Client: The target is TusA, a sulfurtransferase from Gammaproteobacteria, and the site is a mostly helical patch of its surface. The target sequence is: MTNHPERVSVQPRAGVLSADVTVDARQLPCPQPLLLMRRALRAQAPGTLLEVLATDPGSWRDFHSFARLSGTQLVRAEEREDHYCYWLRASE
My starting antibody Fv is: VH: EVQLVQSGAEVKKPGASVKVSCKASGYTFTSALMHWVRQAPGQGLEWIGYINPSRGTTTYARKFQGRVTMTADTSTSTVYMELSSLRSEDTAVYYCAREEFMTLYDLWYWGQGTLVTVSS VL: DVQVTQSPSSLSASVGDRVTITCRSSQSNDILNIINYFSWYLHKPGKAPQLLIYEASSRASGVPDRFSGSGSGTDFTLTISSLQPEDFATYYCQQDYRFPLTFGQGTKVEIK

A model of the two together, with the target as the first chain:
């Protein structure tokens, strides 16, 4: 598994207040969504809201466990029709 | 309070099938996976598989693939595990167990167990 | 399949003793040096199993402080700091990182 820069994008999401980053980890087996997220999150300024897309159901516990154990804020997690979506905020 | 109530003990002959039920209450039935684990006499715990009640999708240990079928009935909040082609070594107490919402695969809540005896 | 080897198979101890049970997993359960998907259960005759420890070292709700878990990667330990009469039971470790989920063979703790 390489750096996967093609699975990370920086794009405005909504409103006036934030720059959002999307990490597309769909079709990647666990723990790859978490690994890709951590790499992307390290590159972000504090307060950046990172959105991560995943399809492996094991990502649910990986993201919740990572947030709890590392102190990283998992702002929201959603199960959608065909994928999971996780929002994490970069900290200091 | 989360409760998992299983069907009663069964006695079966080799080659038969058994279907064990697990009725859930005290939580949103479709919000967590339901696992099945068994313990044969004098043996340890053995994981069989799980079902996602919201999607009906299952994952089985390879040892049971082809002999086990898990189903869920959301209208009654009940999960079923059917084991076919029974052998004497399938004699065991069968448990349903629910994971906690945020810690998938950790089995926080367990049913009381169902003894299945396979004897000729 | 990930094999989980538990030791000892049984032990006898007195109320108040410190008890240590160990497990070795044939494959690592570690992610990012942060997460270890390894759990411990207590099982008494005639009762359902009870989760004690998850993620190697986190106590499940309602589990007394005398139970603690430690370890990472392939080697994991459950410690009961001061054994109580209600603690005689069989204890199982479990790896829950790779399917099929697999348990150790169990450790029977008998109170003398």
């Amino acid at each position: 598994m390489t750096n996967h820069p093609e699975r990370v994008s920086v794009q405005p999401r909504a409103g006036v207040l934030s720059a959002d980053v999307t990490v597309d980890a769909r079709q990647l087996p666990c723990p790859q969504p978490l690994l890709l997220m951590r790499r992307a999150l390290r590159a972000q300024a504090p307060g950046t809201l990172l959105e991560v897309l995943a399809t492996d159901p094991g990502s649910w516990r990986d993201f919740h466990s990572f947030a709890r154990l590392s102190g990283t804020q998992l702002v929201r997690a959603e199960e959608r029709e065909d994928h999971y979506c996780y929002w994490l905020r970069a900290s200091e | 309070e989360v409760q998992l109530v299983q069907s009663g003990a069964e006695v079966k002959k080799p080659g038969a099938s058994v279907k064990v039920s697990c009725k859930a209450s005290g939580y949103t039935f479709t919000s967590a996976l339901m696992h099945w684990v068994r313990q044969a006499p004098g043996q340890g715990l053995e994981w069989i598989g799980y079902i996602n009640p919201s999607r009906g999708t299952t994952t089985y240990a390879r040892k049971f693939q082809g002999r086990v079928t898990m189903t869920a009935d959301t209208s009654t909040s009940t999960v079923y595990m059917e084991l076919s082609s029974l052998r004497s070594e399938d004699t065991a107490v069968y448990y349903c167990a629910r994971e906690e919402f945020m810690t998938l695969y950790d089995l926080w809540y367990w049913g009381q167990g169902t003894l299945v005896t396979v004897s000729s | 399949d990930v094999q989980v080897t538990q030791s000892p198979s049984s032990l006898s101890a007195s109320v108040g003793d410190r008890v240590t049970i160990t497990c070795r997993s044939s494959q690592s359960n570690d992610i990012l040096n942060i997460i270890n998907y390894f759990s411990w259960y207590l099982h008494k005759p005639g009762k359902a199993p009870q989760l004690l420890i998850y993620e190697a070292s986190s106590r499940a709700s309602g589990v007394p402080d005398r139970f603690s878990g430690s370890g990472s990667g392939t080697d994991f330990t459950l410690t009961i700091s001061s054994l109580q009469p209600e603690d005689f039971a069989t204890y199982y470790c479990q790896q829950d990182y790779r399917f099929p989920l697999t348990f150790g063979q169990g450790t029977k703790v008998e109170i003398k």

Consultant: The effect of every mutation is judged from a computed model of the interface, so structures and outcomes alike are predictions, not measurements. Numbering runs sequentially along each chain. At the start, CDR-L1 covers a hydrophobic patch around target L34, F66 and L69, while CDR-H3 lies against target W60, R61 and H64.

Client: What happens with light L32V and light D96H together?

Consultant: This mutant is predicted to be deleterious. In the parent sequence, light L32 in CDR-L1 nestles against target L34, L35, R38 and F66, and light D96 in CDR-L3 makes a backbone hydrogen bond to target R61. The mutant has no reliable placement. Valine may be too short, or histidine may suit a nearby arginine less well than an acid does.

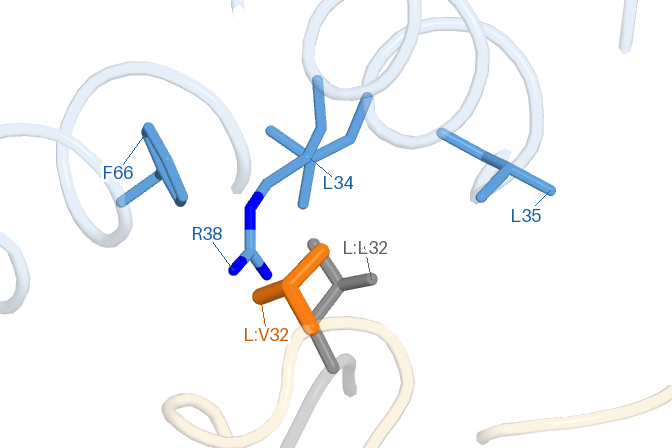
Light L32V is shown with target L34, L35, R38 and F66, with the old side chain gray, the new one orange and target residues blue. Throughout, dashed lines are the polar contacts of just the one model drawn; only those that persist from model to model count as bonds in the text.

Client: How about light I34H with light Y37Q?

Consultant: The pair is predicted to be damaging. Within CDR-L1, I34 rests on target F66 and L69, while Y37 lies against target R61 and hydrogen-bonds to target D62, including its backbone. The new contacts are uncertain. Histidine may be too polar for that patch, and glutamine lacks tyrosine's ring and reach.

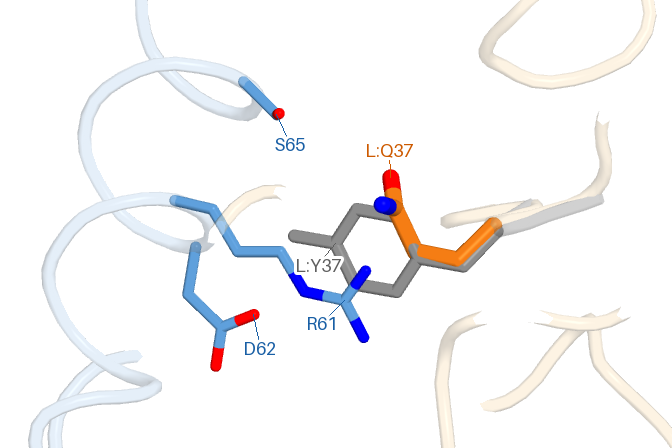
Light Y37Q is laid onto the parent's pose beside target R61, D62 and S65.

Client: And light I35Y alone?

Consultant: It is predicted to be deleterious. Light I35 in CDR-L1 sits against target S65, F66 and L69, and with tyrosine the complex cannot be modelled confidently. The aromatic ring is probably too bulky for the space.

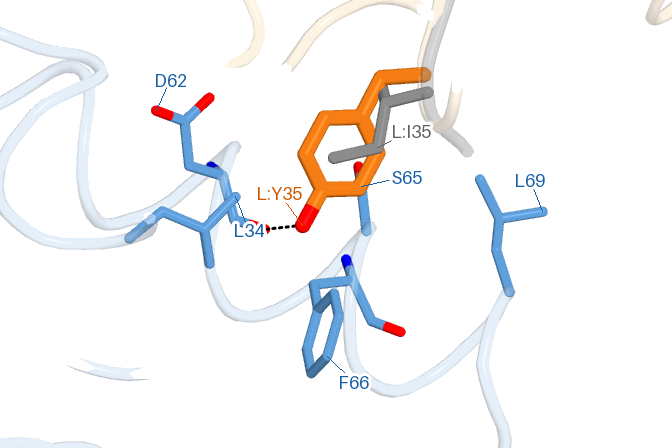
Light I35Y appears with target L34, D62, S65, F66 and L69.

Client: What do heavy M102S and light Y97E do?

Consultant: They are predicted to be damaging. Heavy M102 in CDR-H3 leans on target H64, and light Y97 in CDR-L3 grazes target P31 and R61. No dependable pose emerges for the mutant. Serine gives up most of methionine's nonpolar surface, which could matter, though either mutation may be responsible.

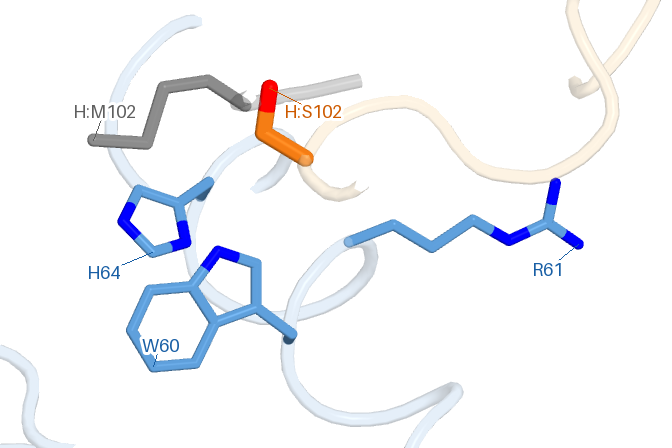
Heavy M102S is shown near target W60, R61 and H64.

Client: What about light Y97F?

Consultant: The prediction is deleterious. Phenylalanine removes only the hydroxyl from a residue that just brushes target P31 and R61, yet the binder's placement becomes uncertain. Such faint contacts do not explain the result.

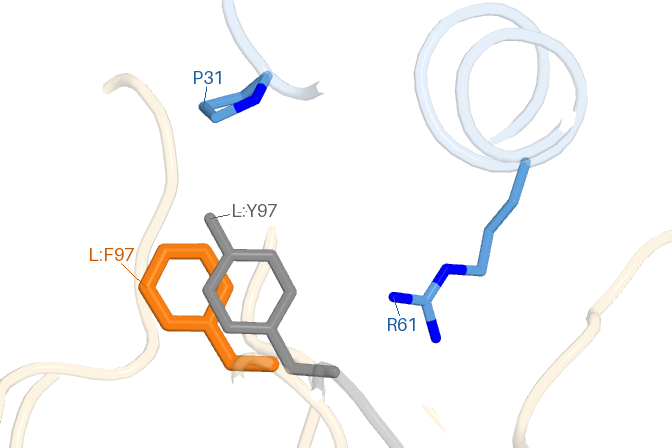
Light Y97F is drawn beside target P31 and R61.

Client: How does light Y54L fare?

Consultant: This mutation is predicted to be damaging. Light Y54 is a framework residue in marginal contact with target R68, and the mutant lacks a trustworthy pose. The ring might support neighbouring light E55, which forms a salt bridge with that arginine, but this is conjecture.

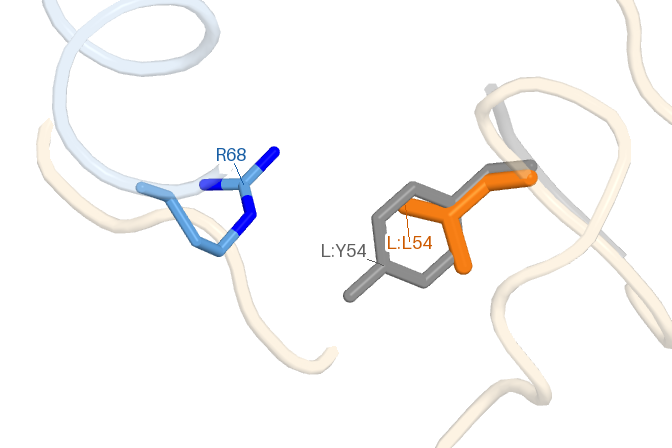
Light Y54L is laid onto the parent's pose next to target R68.

Client: And light Y97R?

Consultant: It is predicted to be beneficial, and the mutant becomes the parent sequence. Arginine skims target P31 and R61 much as tyrosine does, while heavy L104 loses its backbone hydrogen bond to target R61. A long, flexible, positive side chain may suit this edge of the site, but the contacts do not account for the gain.

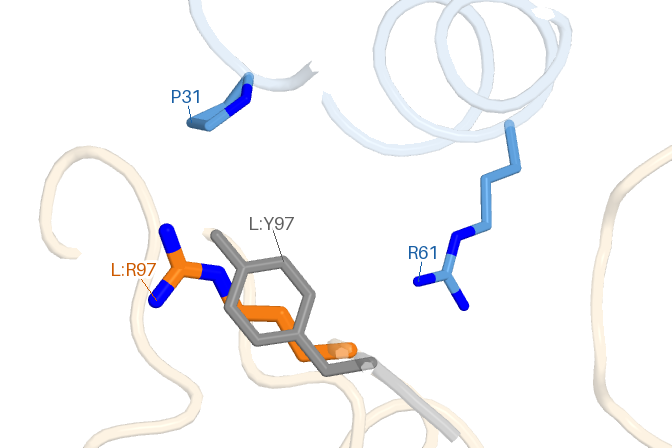
Light Y97R appears with target P31 and R61.

Client: What comes of heavy E100D with heavy D106E?

Consultant: The combination is predicted to be neutral and is not carried forward. Neither CDR-H3 position holds a steady contact with the target before or after, and both mutations preserve the negative charge, which may be why little changes.

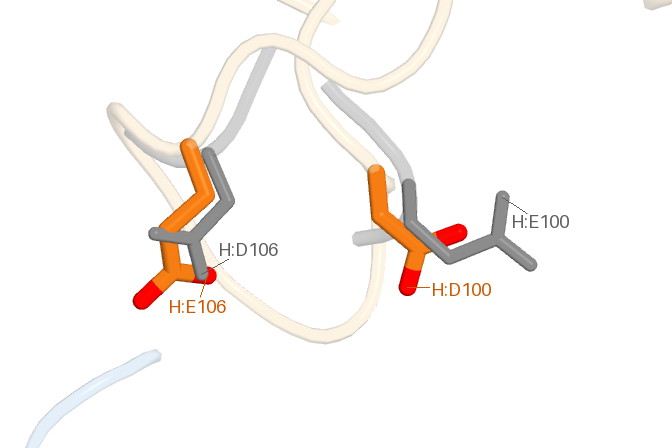
Heavy E100D and D106E are shown, with no target residue close enough to draw.

Client: What does light F99Y do?

Consultant: It is predicted to be deleterious. Light F99 in CDR-L3 has no consistent target contact, and the mutant cannot be placed with confidence, so contacts offer no explanation. The added hydroxyl might disturb packing within the antibody.

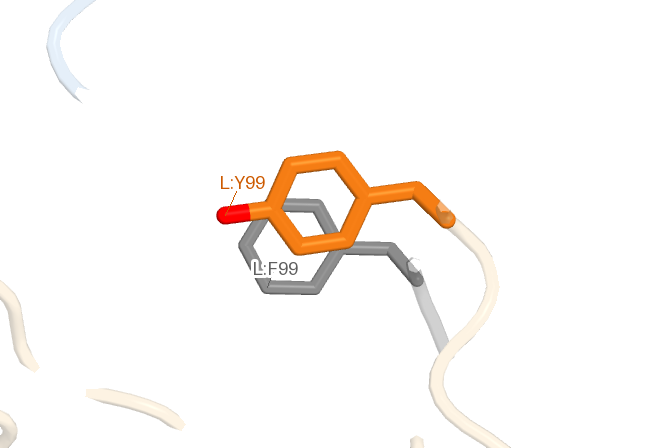
Light F99Y is shown, with no target residue within drawing range.

Client: How about heavy Y105D and light I31L?

Consultant: Together they are predicted to be severely damaging. Heavy Y105 in CDR-H3 lies against target R61, and light I31 in CDR-L1 against target P31. The mutant's contacts are unresolved. Aspartate removes a broad ring from beside the arginine, and leucine changes the shape offered to the proline; either could be costly.

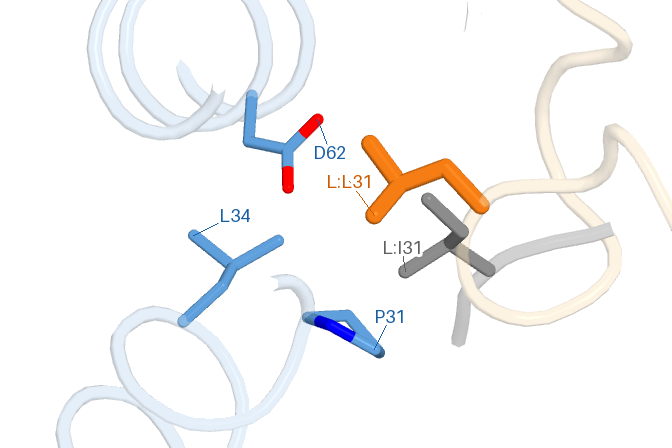
Light I31L is drawn with target P31, L34 and D62.

Client: And light D96H with light R98G?

Consultant: That mutant is predicted to be deleterious. In CDR-L3, D96 has its backbone hydrogen bond to target R61, whereas R98 makes no lasting contact. The new pose is unreliable. Both mutants containing light D96H fare worse, hinting that the acid matters, although neither isolates it and glycine could loosen the loop.

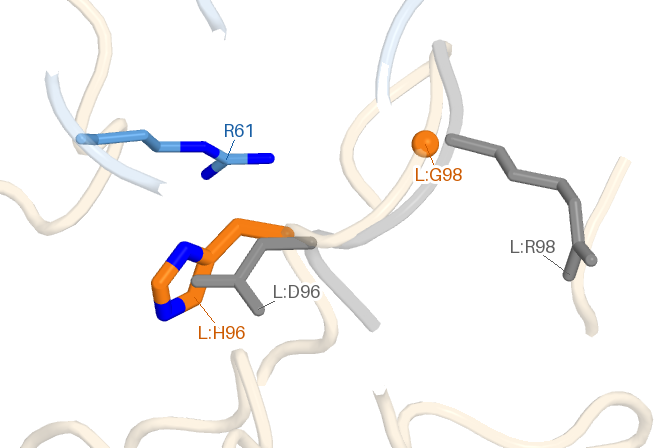
Light D96H and R98G are shown with target R61.

Client: What about heavy Y105L plus light Y37D?

Consultant: A strongly deleterious effect is predicted. Both tyrosines press against target R61, and light Y37 also hydrogen-bonds to target D62 and to the backbone of target R61 and D62. No convincing pose remains. Losing the rings may strip away packing, and aspartate could repel target D62.

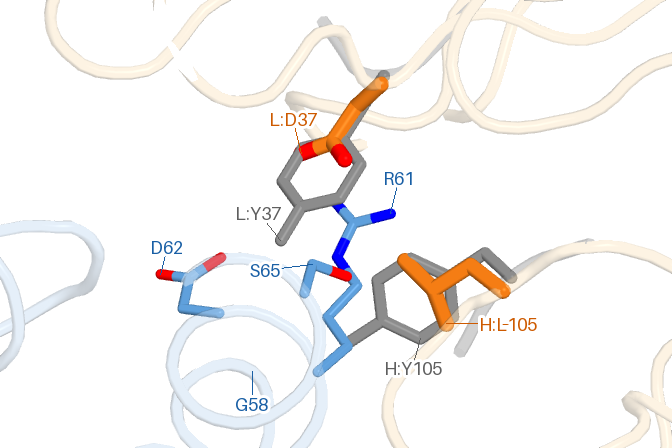
Light Y37D and heavy Y105L are laid onto the parent's pose with target G58, R61, D62 and S65.

Client: How do heavy L104P and light N33G fare?

Consultant: They are predicted to be tolerated, with no real gain, so the parent sequence stays. Proline in CDR-H3 keeps leucine's contact with target R61, suggesting that another nonpolar side chain can serve there. Light position 33 in CDR-L1 has no stable contact either way, and heavy W108 picks up packing against target M1.

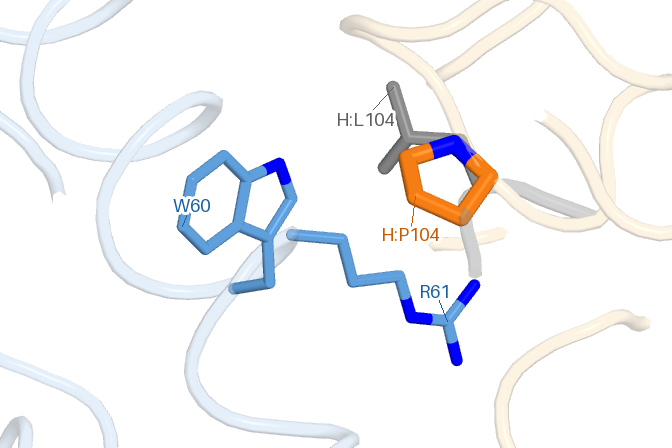
Heavy L104P appears with target W60 and R61, with the old binder laid onto the new pose.

Client: What happens with heavy E99Q and heavy L107S?

Consultant: This CDR-H3 pair is predicted to be advantageous, and both enter the parent sequence. Neither original residue steadily touches the target; afterwards heavy Q99 grazes target R61, heavy S107 still has no steady contact, and the binder shifts. Heavy F101 gains packing against target P57 and G58, and heavy M102 against target W60. Meanwhile heavy L104 and Y105 lose theirs with target R61, as does light I35 with target L69. Removing a charge and a hydrophobic side chain may reseat the loop, but neither mutation can take the credit alone.

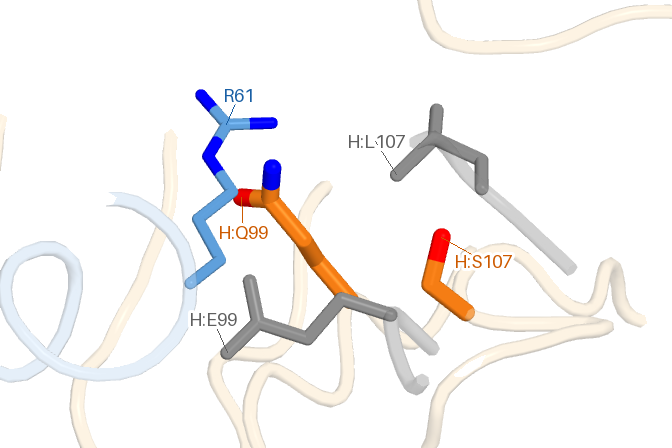
Heavy E99Q and L107S are shown near target R61, with the old binder laid onto the new pose.

Client: And heavy S31N with light N33G?

Consultant: The prediction is neutral, and neither is kept. Heavy N31 in CDR-H1 just reaches target E79, where serine has no steady contact, and light position 33 remains uninvolved. So glancing a touch probably adds little.

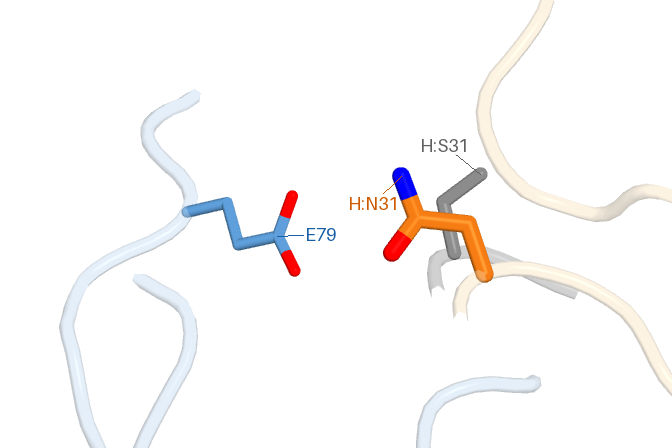
Heavy S31N is drawn beside target E79.

Client: What about heavy E100D with light I35L?

Consultant: This mutant is predicted to be highly beneficial and becomes the parent sequence. Light L35 retains isoleucine's contacts with target S65 and F66, and heavy position 100 has no steady contact in either form. Elsewhere, heavy L104 regains target R61, light I34 adds target S70, and light D96 loses its backbone hydrogen bond to target R61. Leucine's different branching may seat CDR-L1 better. However, the earlier neutral result with heavy E100D involves another partner mutation and another parent sequence, so it may contribute here.

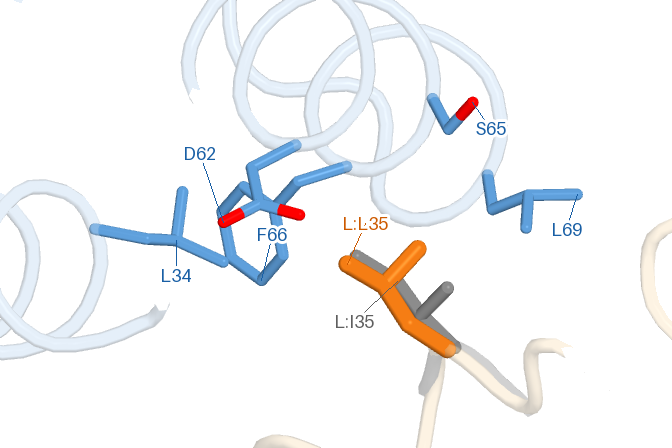
Light I35L appears with target L34, D62, S65, F66 and L69.

Client: Which design is best overall?

Consultant: The one carrying heavy E99Q, E100D and L107S with light I35L and Y97R. It is predicted to be far better than the start, with moderate confidence in its interface. Its sequence is: VH: EVQLVQSGAEVKKPGASVKVSCKASGYTFTSALMHWVRQAPGQGLEWIGYINPSRGTTTYARKFQGRVTMTADTSTSTVYMELSSLRSEDTAVYYCARQDFMTLYDSWYWGQGTLVTVSS VL: DVQVTQSPSSLSASVGDRVTITCRSSQSNDILNILNYFSWYLHKPGKAPQLLIYEASSRASGVPDRFSGSGSGTDFTLTISSLQPEDFATYYCQQDRRFPLTFGQGTKVEIK

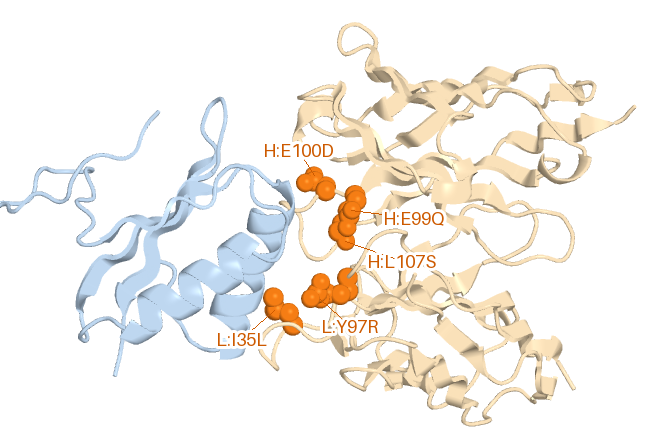
The whole final complex shows the target in pale blue, the binder in pale orange and side chains that differ from the start as orange spheres.

Client: So what does this target want from a binder?

Consultant: The predictions favor aliphatic side chains across CDR-L1: light I31 on target P31, light L32 on target L34, L35, R38 and F66, light I34 on target F66, L69 and S70, and light L35 on target S65 and F66. They also favor large nonpolar residues in CDR-H3, with heavy F101 on target P57, G58 and R61, and heavy M102 on target W60, E79 and Y84.

Around the target's charges, the favored design combines packing with polar partners. Heavy L104 and light Y37 lie against target R61, and light D96 forms a salt bridge with it. Light Y37 hydrogen-bonds to target D62, light E55 pairs with target S65 and R68, and light R97 rests on target P31.

The predictions argue against tyrosine at light 35 or 99, leucine at light 54 and phenylalanine at light 97. Less certainly, since the evidence comes from paired mutations, they discourage shortening light L32 or heavy M102 and replacing light Y37, light D96 or heavy Y105.